The target was a bacterial universal stress protein.

Target sequence: MEYKKALIIIRNKDYALDGMRSALGLAVENMYSYAHLLDTEIDKLDDNNQDRLEMLRDMEGEVYTNVQSNVDQNGLEFMSIEELGEKLREMDVIVPYGII

Starting binder sequence: MIKLLRIKAAHKSEDGKRLNVIAEAEIDGKKSIVLAQYRKGKIKINGLAIEGMDPIDAMIYIHENYKKLAEEIVEAFDEELEELYDEFFR

A model of the two together, with the target as the first chain:
Amino acid sequence: MEYKKALIIIRNKDYALDGMRSALGLAVENMYSYAHLLDTEIDKLDDNNQDRLEMLRDMEGEVYTNVQSNVDQNGLEFMSIEELGEKLREMDVIVPYGII
Amino acid sequence: MIKLLRIKAAHKSEDGKRLNVIAEAEIDGKKSIVLAQYRKGKIKINGLAIEGMDPIDAMIYIHENYKKLAEEIVEAFDEELEELYDEFFR
């Protein structure tokens, strides 16, 4: 059975960690799951959230960002907004997250 | 018309006060994925994907219909969410 691909777009710092945790939740439910922190800076991940990022990556997911400090501080994968646009074409499900 | 199909995943929110829920639903006959935070009969819709609807249109739909969507989701999901919430917060 081919797994569906989902990407969660996060633009609200207040819900960023909840959004990233939800991407892991989708991965556990047999999806290829990704998140993108778009123009959204987060703090250094604590041990629990670092573990969750590693679990997501073990399931072939990833957390992307176009904010260099997120890459430098937390080892997230850089992806420009142009590259995000290309990635979205591959997704079966696109979830804007933290919009209210 | 909103119909709960199943709860895919749940976990405590980062602030520890609400239950994050990932659910499959049917909204007006279309399969949907709902990302929401639940606490004691109240729901906040954090994200929504609706089959056949582009994400920008889904954001507009949520914004324009938020109160009605939240009320219908709570009504459709309440029994399942209350039980699940009690498991995480007891």

Every structure and every effect on binding described here was predicted by computation, not measured.

The first design, A9H/E14N, was expected to be a stronger binder than the start. On the binder's first strand, Ala9 had only grazed the target's Gly25, whereas histidine lay against Gly25, Val28 and Glu29 and hydrogen-bonded to Glu29. In the following loop, Asn14 kept the backbone hydrogen bond to target Asp18 and traded a salt bridge with Arg52 for a hydrogen bond to Asn49. Binder Arg6 lost its salt bridge to Glu29, but the broader coverage of this target helix may have compensated. The pair became the working design.

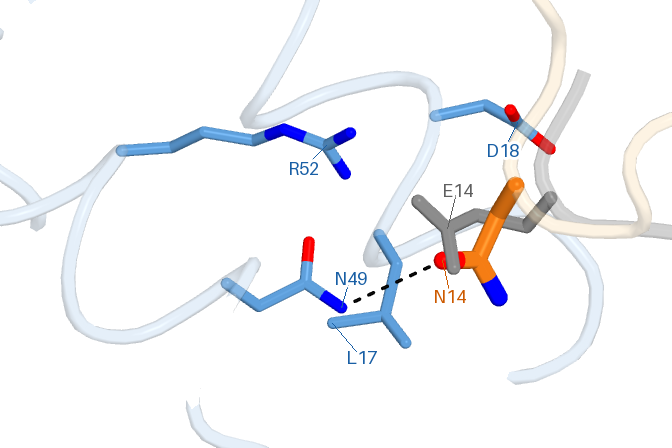
E14N, with the old side chain in gray, the new one in orange, and target Leu17, Asp18, Asn49 and Arg52 in blue. These views use one predicted model apiece and draw its polar contacts as dashes; some don't hold up in repeat predictions, and the text doesn't count them.

H9N/N14R was predicted to be severely damaging and was discarded. The shorter Asn9 reached only the target's Gly25, giving up Val28 and Glu29. Arg14 kept the backbone bond to Asp18 but lost the bond to Asn49, and its positive charge may have been unwelcome near target Arg52.

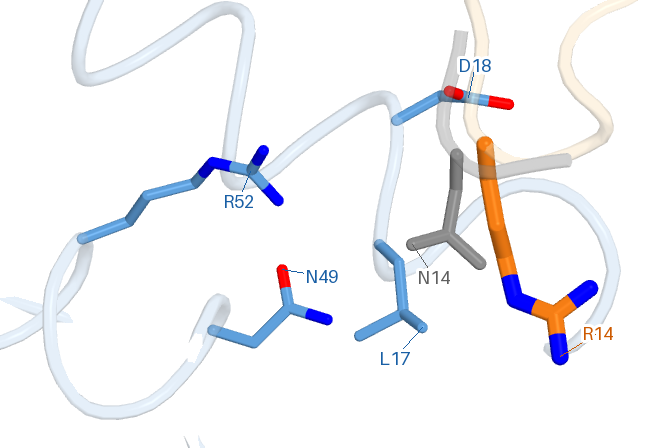
N14R beside target Leu17, Asp18, Asn49 and Arg52.

For S13H/I62F, the predicted effect was strongly negative. Loop residue Ser13 had sat at the fringe of target Asp18, and Ile62, on the binder's helix, had touched target Ile100. Both replacements added bulky rings, but the binder could no longer be placed reliably, so no contacts could explain the loss.

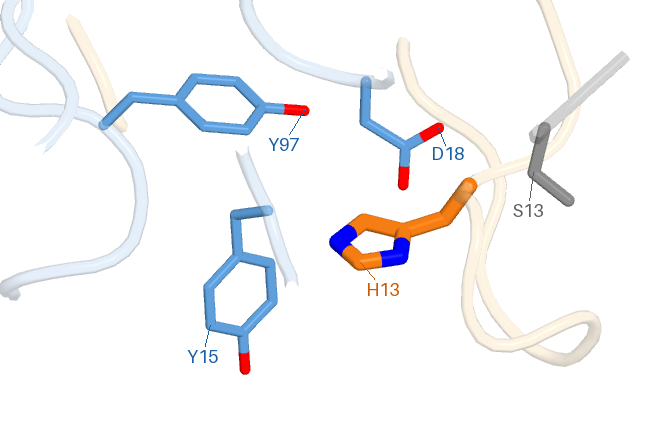
S13H with target Tyr15, Asp18 and Tyr97.

L35F/L48A was predicted to be advantageous and became the working design. On the binder's third strand, Phe35 kept leucine's contacts with target Ser22, Val95 and Tyr97 and also reached Ile8 and Leu26. Its ring probably filled this largely hydrophobic patch between helix and strand more completely. Position 48 only skimmed target residues 94 to 96 with either side chain, while nearby binder Asn46 gained a hydrogen bond to Tyr97.

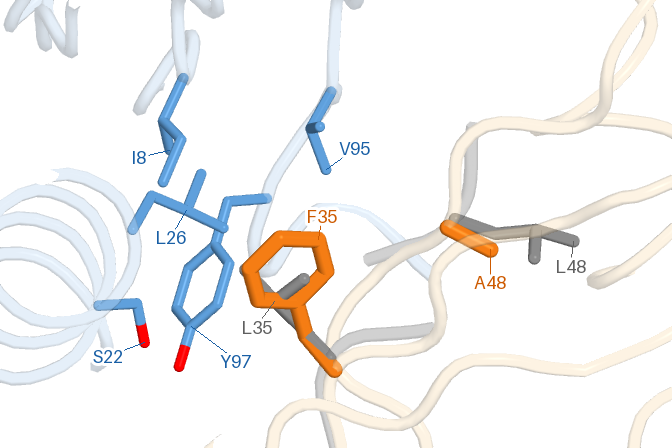
L35F/L48A with target Ile8, Ser22, Leu26, Val95 and Tyr97.

The design carrying N14W/I62Y was expected to be a weaker binder and was set aside. Trp14 touched the target's Leu17, Asp46 and Asn49 but lacked asparagine's hydrogen bond to Asn49. Tyr62 made only glancing contacts, and both it and binder Tyr66 were now out of touch with target Ile100. The larger rings apparently did not repay these losses.

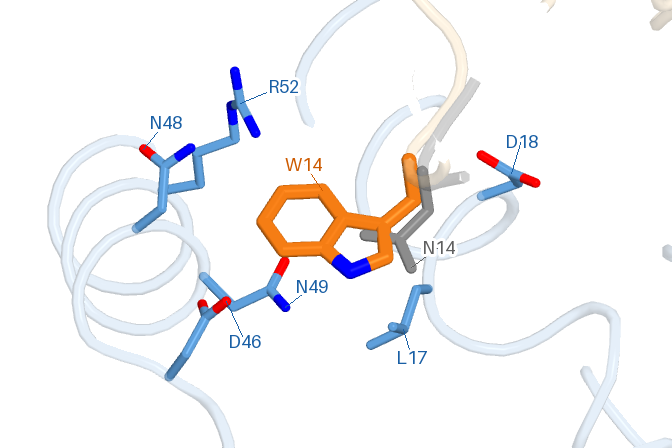
N14W among target Leu17, Asp18, Asp46, Asn48, Asn49 and Arg52.

With I22V/M59L, the predicted effect was negative, and neither substitution was kept. Valine, one carbon shorter than isoleucine, no longer reached the target's Gly25 from the binder's second strand. On the binder's helix, Leu59 held target Ile99 but lost Pro96. Binder His9 also came away from Val28 and Glu29, so a looser fit probably outweighed the restored salt bridge from Arg6.

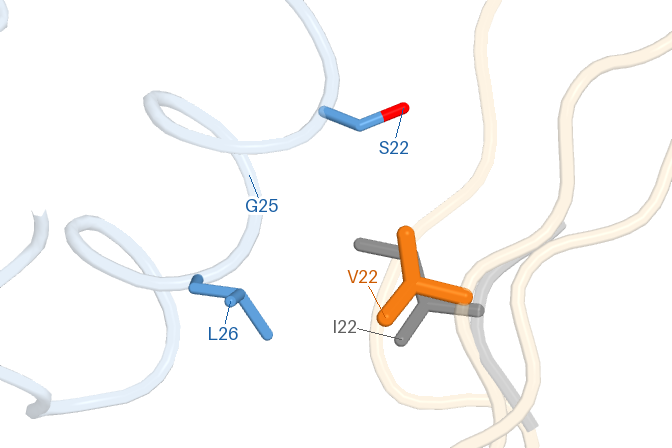
I22V facing target Ser22, Gly25 and Leu26.

H11E/F35W was expected to be a much weaker binder. His11, on the first strand, had rested against target Arg21, and glutamate might in principle have paired with that charge. Tryptophan may have been too large for the patch that Phe35 occupied. No dependable arrangement of the complex emerged, however, so the cause remained uncertain.

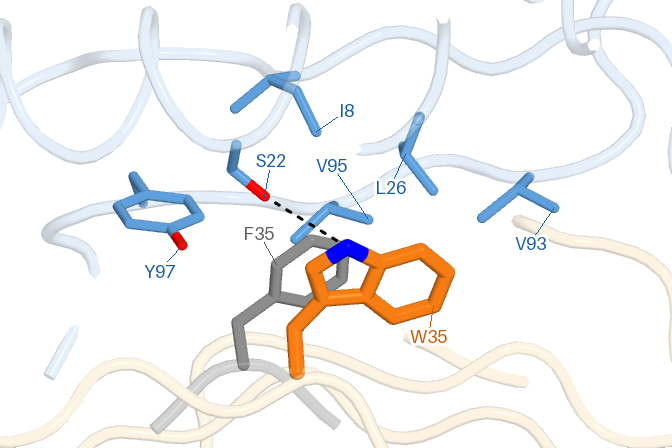
F35W with target Ile8, Ser22, Leu26, Val93, Val95 and Tyr97.

The combination H11P/N14D was predicted to be highly damaging. Asp14 formed salt bridges with target Arg21 and Arg52, but Pro11 made no lasting contact, the binder shifted, and its His9 lost Val28 and Glu29. Proline lacks a backbone amide hydrogen and may have distorted the first strand. New salt bridges alone did not ensure a better design.

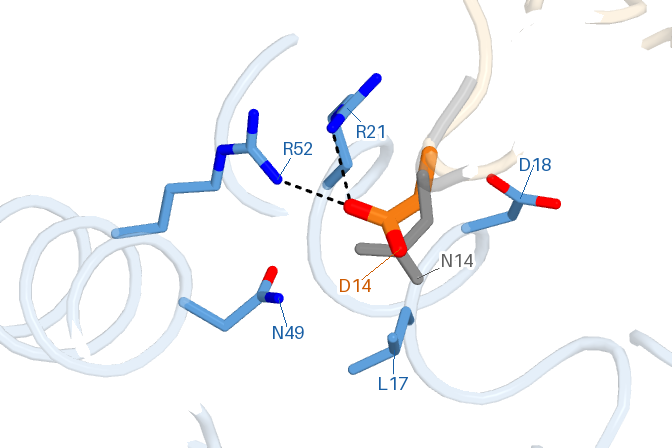
N14D with target Leu17, Asp18, Arg21, Asn49 and Arg52.

H11Q/A58I had a positive predicted effect and was carried forward. Gln11 still lay against target Arg21, and its flexible amide added a hydrogen bond to that residue's backbone. On the binder's helix, Ala58 had made no consistent contact, whereas isoleucine reached target Pro96, a good nonpolar partner. Binder Asn46 also gained a backbone hydrogen bond with Ile99. Either substitution could have supplied the benefit.

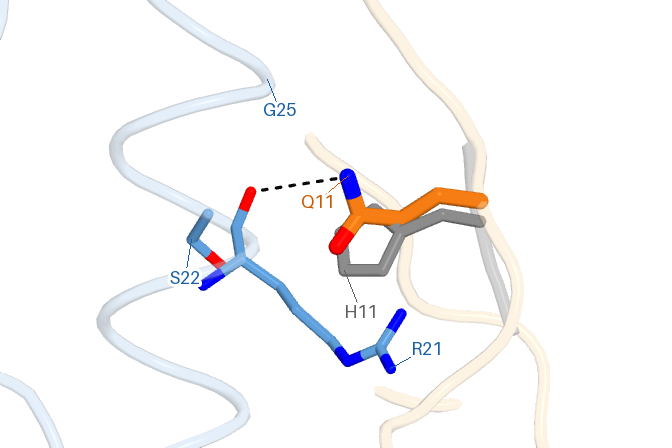
H11Q beside target Arg21, Ser22 and Gly25.

K8N/I62Y was expected to bind far more weakly than the working design. The binder's Lys8 had lain against target Glu29, a complementary charge, while the short, neutral asparagine touched Met1 instead. Tyr62 contacted both Ile99 and Ile100, but binder Asn46 lost its backbone bond with Ile99. The ring may have disturbed the pairing with the target's tail.

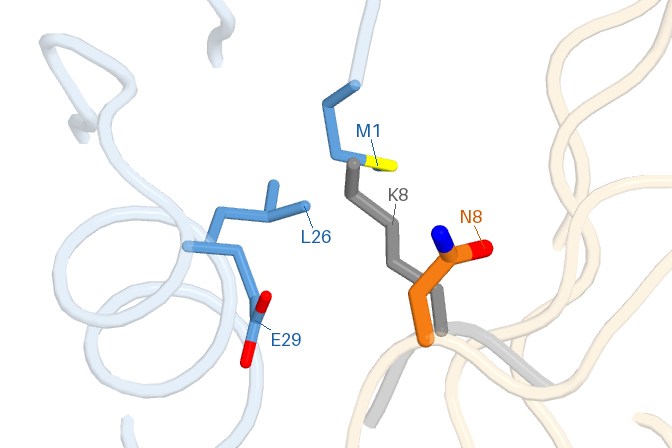
K8N with target Met1, Leu26 and Glu29.

The predicted effect of N20R/G47W was sharply negative, and the model could not settle on a position for the binder. Asn20, on the second strand, had hydrogen-bonded to target Asp18. Gly47, on the fourth, had lain close to Val95, Pro96, Tyr97 and Ile99, where there may have been no room for tryptophan, though no structure confirmed this.

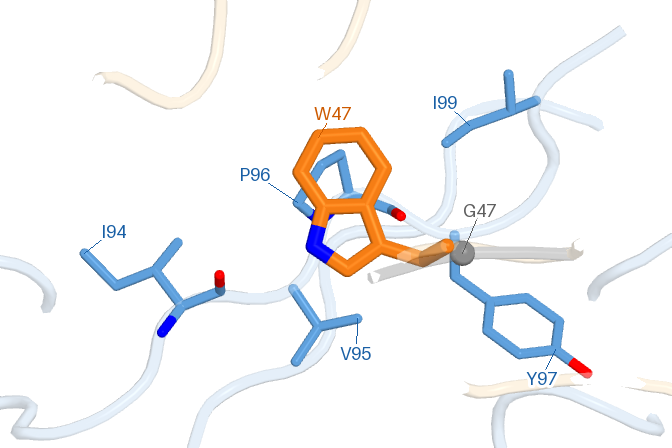
G47W, laid onto the working design's pose, with target Ile94, Val95, Pro96, Tyr97 and Ile99.

The triple substitution K44A/P55A/I62Y was predicted to be very damaging. Shortening Lys44, on the fourth strand, removed its contact with target Tyr15. Pro55 had fitted against Ile94 and Pro96 from the binder's helix, but alanine merely brushed them. Tyr62 added contact with Ile100, evidently too little to offset the lost surface. All three designs containing Tyr62 had now fared poorly, although each carried other changes.

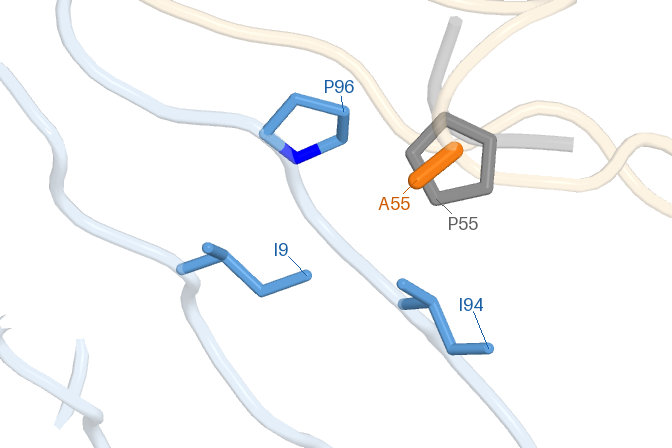
P55A near target Ile9, Ile94 and Pro96.

A much weaker binder was expected from F35I/K44I/A48F. Ile35 lost the reach of phenylalanine to target Leu26, and Ile44 scarcely met Tyr15. Phe48 formed a backbone hydrogen bond with target Pro96, but binder Pro55 lost contact with that residue, and binder Asn46 lost its bond to Tyr97. Poorer filling of the hydrophobic patch was one plausible cause.

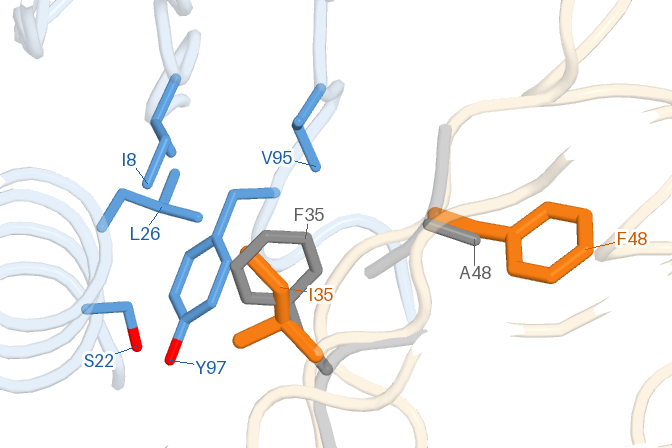
F35I/A48F with target Ile8, Ser22, Leu26, Val95 and Tyr97.

For N20L/A49S/Y66H, the predicted effect was positive, and all three entered the working design. Leu20 gave up a hydrogen bond to target Asp18 but lay against both Asp18 and Arg21, probably along their carbon segments. On the fourth strand, the hydroxyl of Ser49 allowed a hydrogen bond to the backbone of target Ile94, which alanine's side chain could not make. His66 touched Ile100 where tyrosine had ceased to. Binder Arg18 also gained a salt bridge to Asp18, and Lys44 a hydrogen bond to Tyr15.

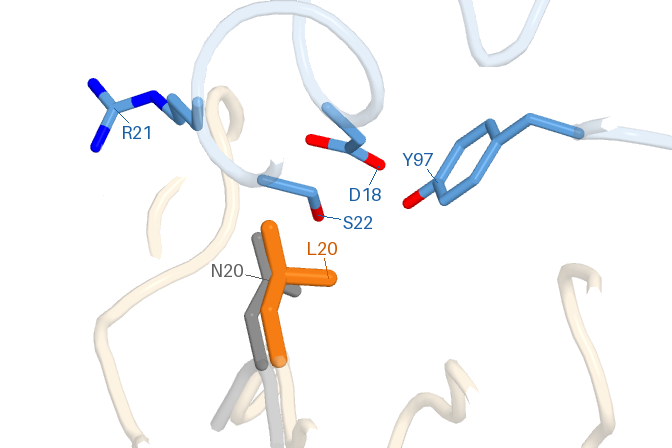
N20L with target Asp18, Arg21, Ser22 and Tyr97.

H9Y/K44I/N46V was predicted to be damaging and was dropped. Tyr9 covered the target's Gly25 and Val28 but lost Glu29, and Ile44 kept Ile100 but could not hydrogen-bond to Tyr15. Val46 preserved the backbone bonds to Gly98 and Ile99 and added contact with Tyr15. Binder Gln11 and Arg18 also lost their bonds to Arg21 and Asp18, so the combined polar losses may have been responsible.

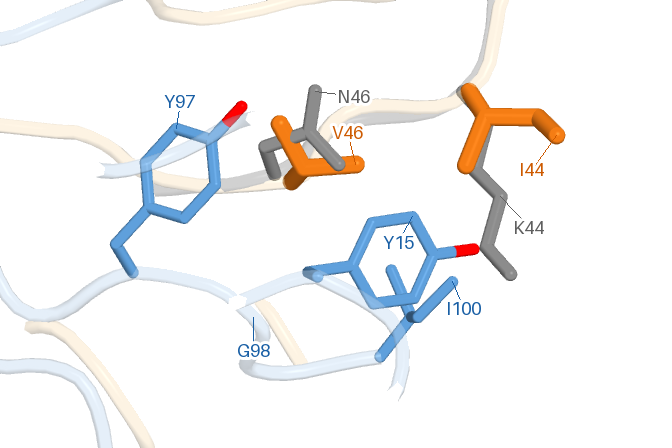
N46V/K44I with target Tyr15, Tyr97, Gly98 and Ile100.

R18Y/N46V was predicted to be tolerated, with essentially no change, and the working design stood. In the binder's loop, Tyr18 made no stable contact in place of the salt bridge to target Asp18. Val46 again kept the backbone bonds and touched both Tyr15 and Tyr97. Unless the two effects cancelled, neither that salt bridge nor the asparagine side chain was essential.

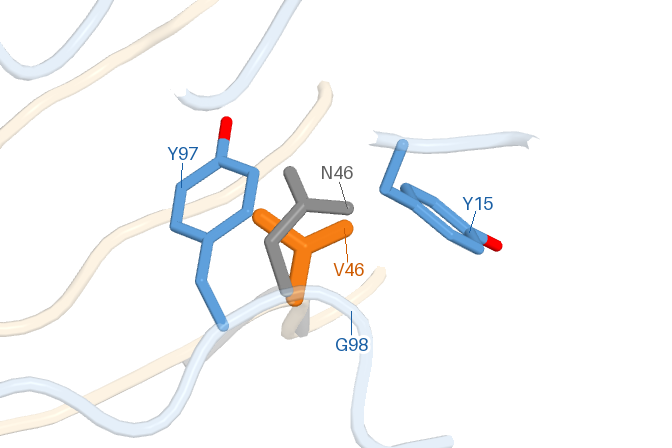
N46V beside target Tyr15, Tyr97 and Gly98.

The predicted effect of H9S/A48L/M59I was neutral, and it was not adopted. Ser9 gave up histidine's hold on the target helix, only skirting Gly25 and Glu29. Leu48 made a backbone hydrogen bond with target Pro96, although binder Asn46 lost its bond with Ile99. Ile59, unlike the earlier leucine, retained both Pro96 and Ile99. The contacts did not clearly explain why losing His9 cost so little.

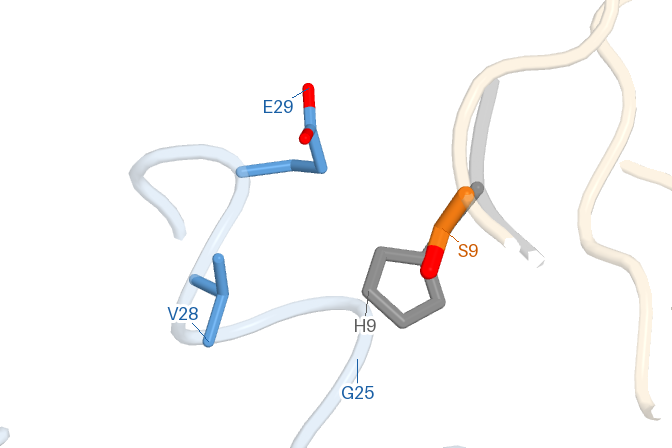
H9S facing target Gly25, Val28 and Glu29.

The best design overall therefore carried A9H/H11Q/E14N/N20L/L35F/L48A/A49S/A58I/Y66H. Its interface was modelled with confidence, and it was expected to be a much stronger binder than the start.

Final binder sequence: MIKLLRIKHAQKSNDGKRLLVIAEAEIDGKKSIVFAQYRKGKIKINGASIEGMDPIDIMIYIHENHKKLAEEIVEAFDEELEELYDEFFR

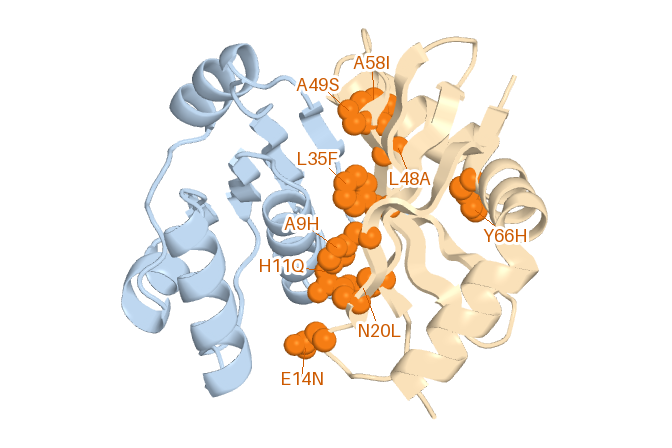
The whole final complex, with the target in pale blue, the binder in pale orange, and side chains that differ from the start as orange spheres.

The predictions favored a binder that covered both the target helix from Leu17 to Glu29 and the strand and tail from Val93 to Ile100. Between them, binder Phe35 spanned Ser22, Leu26, Val95 and Tyr97, flanked by Ile22 on Leu26 and Ile33 on Val93. Along the target helix, moderately sized polar side chains were favored: binder Gln11 for the backbone of Arg21, Asn14 for Asn49 in the neighboring helix, and the somewhat replaceable His9 for Glu29. Binder Lys8 also lay against Glu29, and Leu20 supplied nonpolar cover for Asp18 and Arg21.

Along the strand and tail, the predictions favored hydrogen bonds to the target's backbone, from binder Ser49 and the main chain of position 46, where asparagine or valine served. Nonpolar side chains at binder positions 55, 58, 59 and 62 covered Ile94, Pro96, Ile99 and Ile100, with His63 and His66 at the tail's end and Lys44 bonded to Tyr15.

Because substitutions were always combined, the warnings apply to patterns more than to single residues. The predictions disfavored designs with tryptophan at binder positions 14, 35 or 47, aromatic rings at 62, proline at 11, or shorter side chains at 8, 22, 44 or 55. Close fit and well-placed hydrogen bonds generally fared better than added bulk or charge.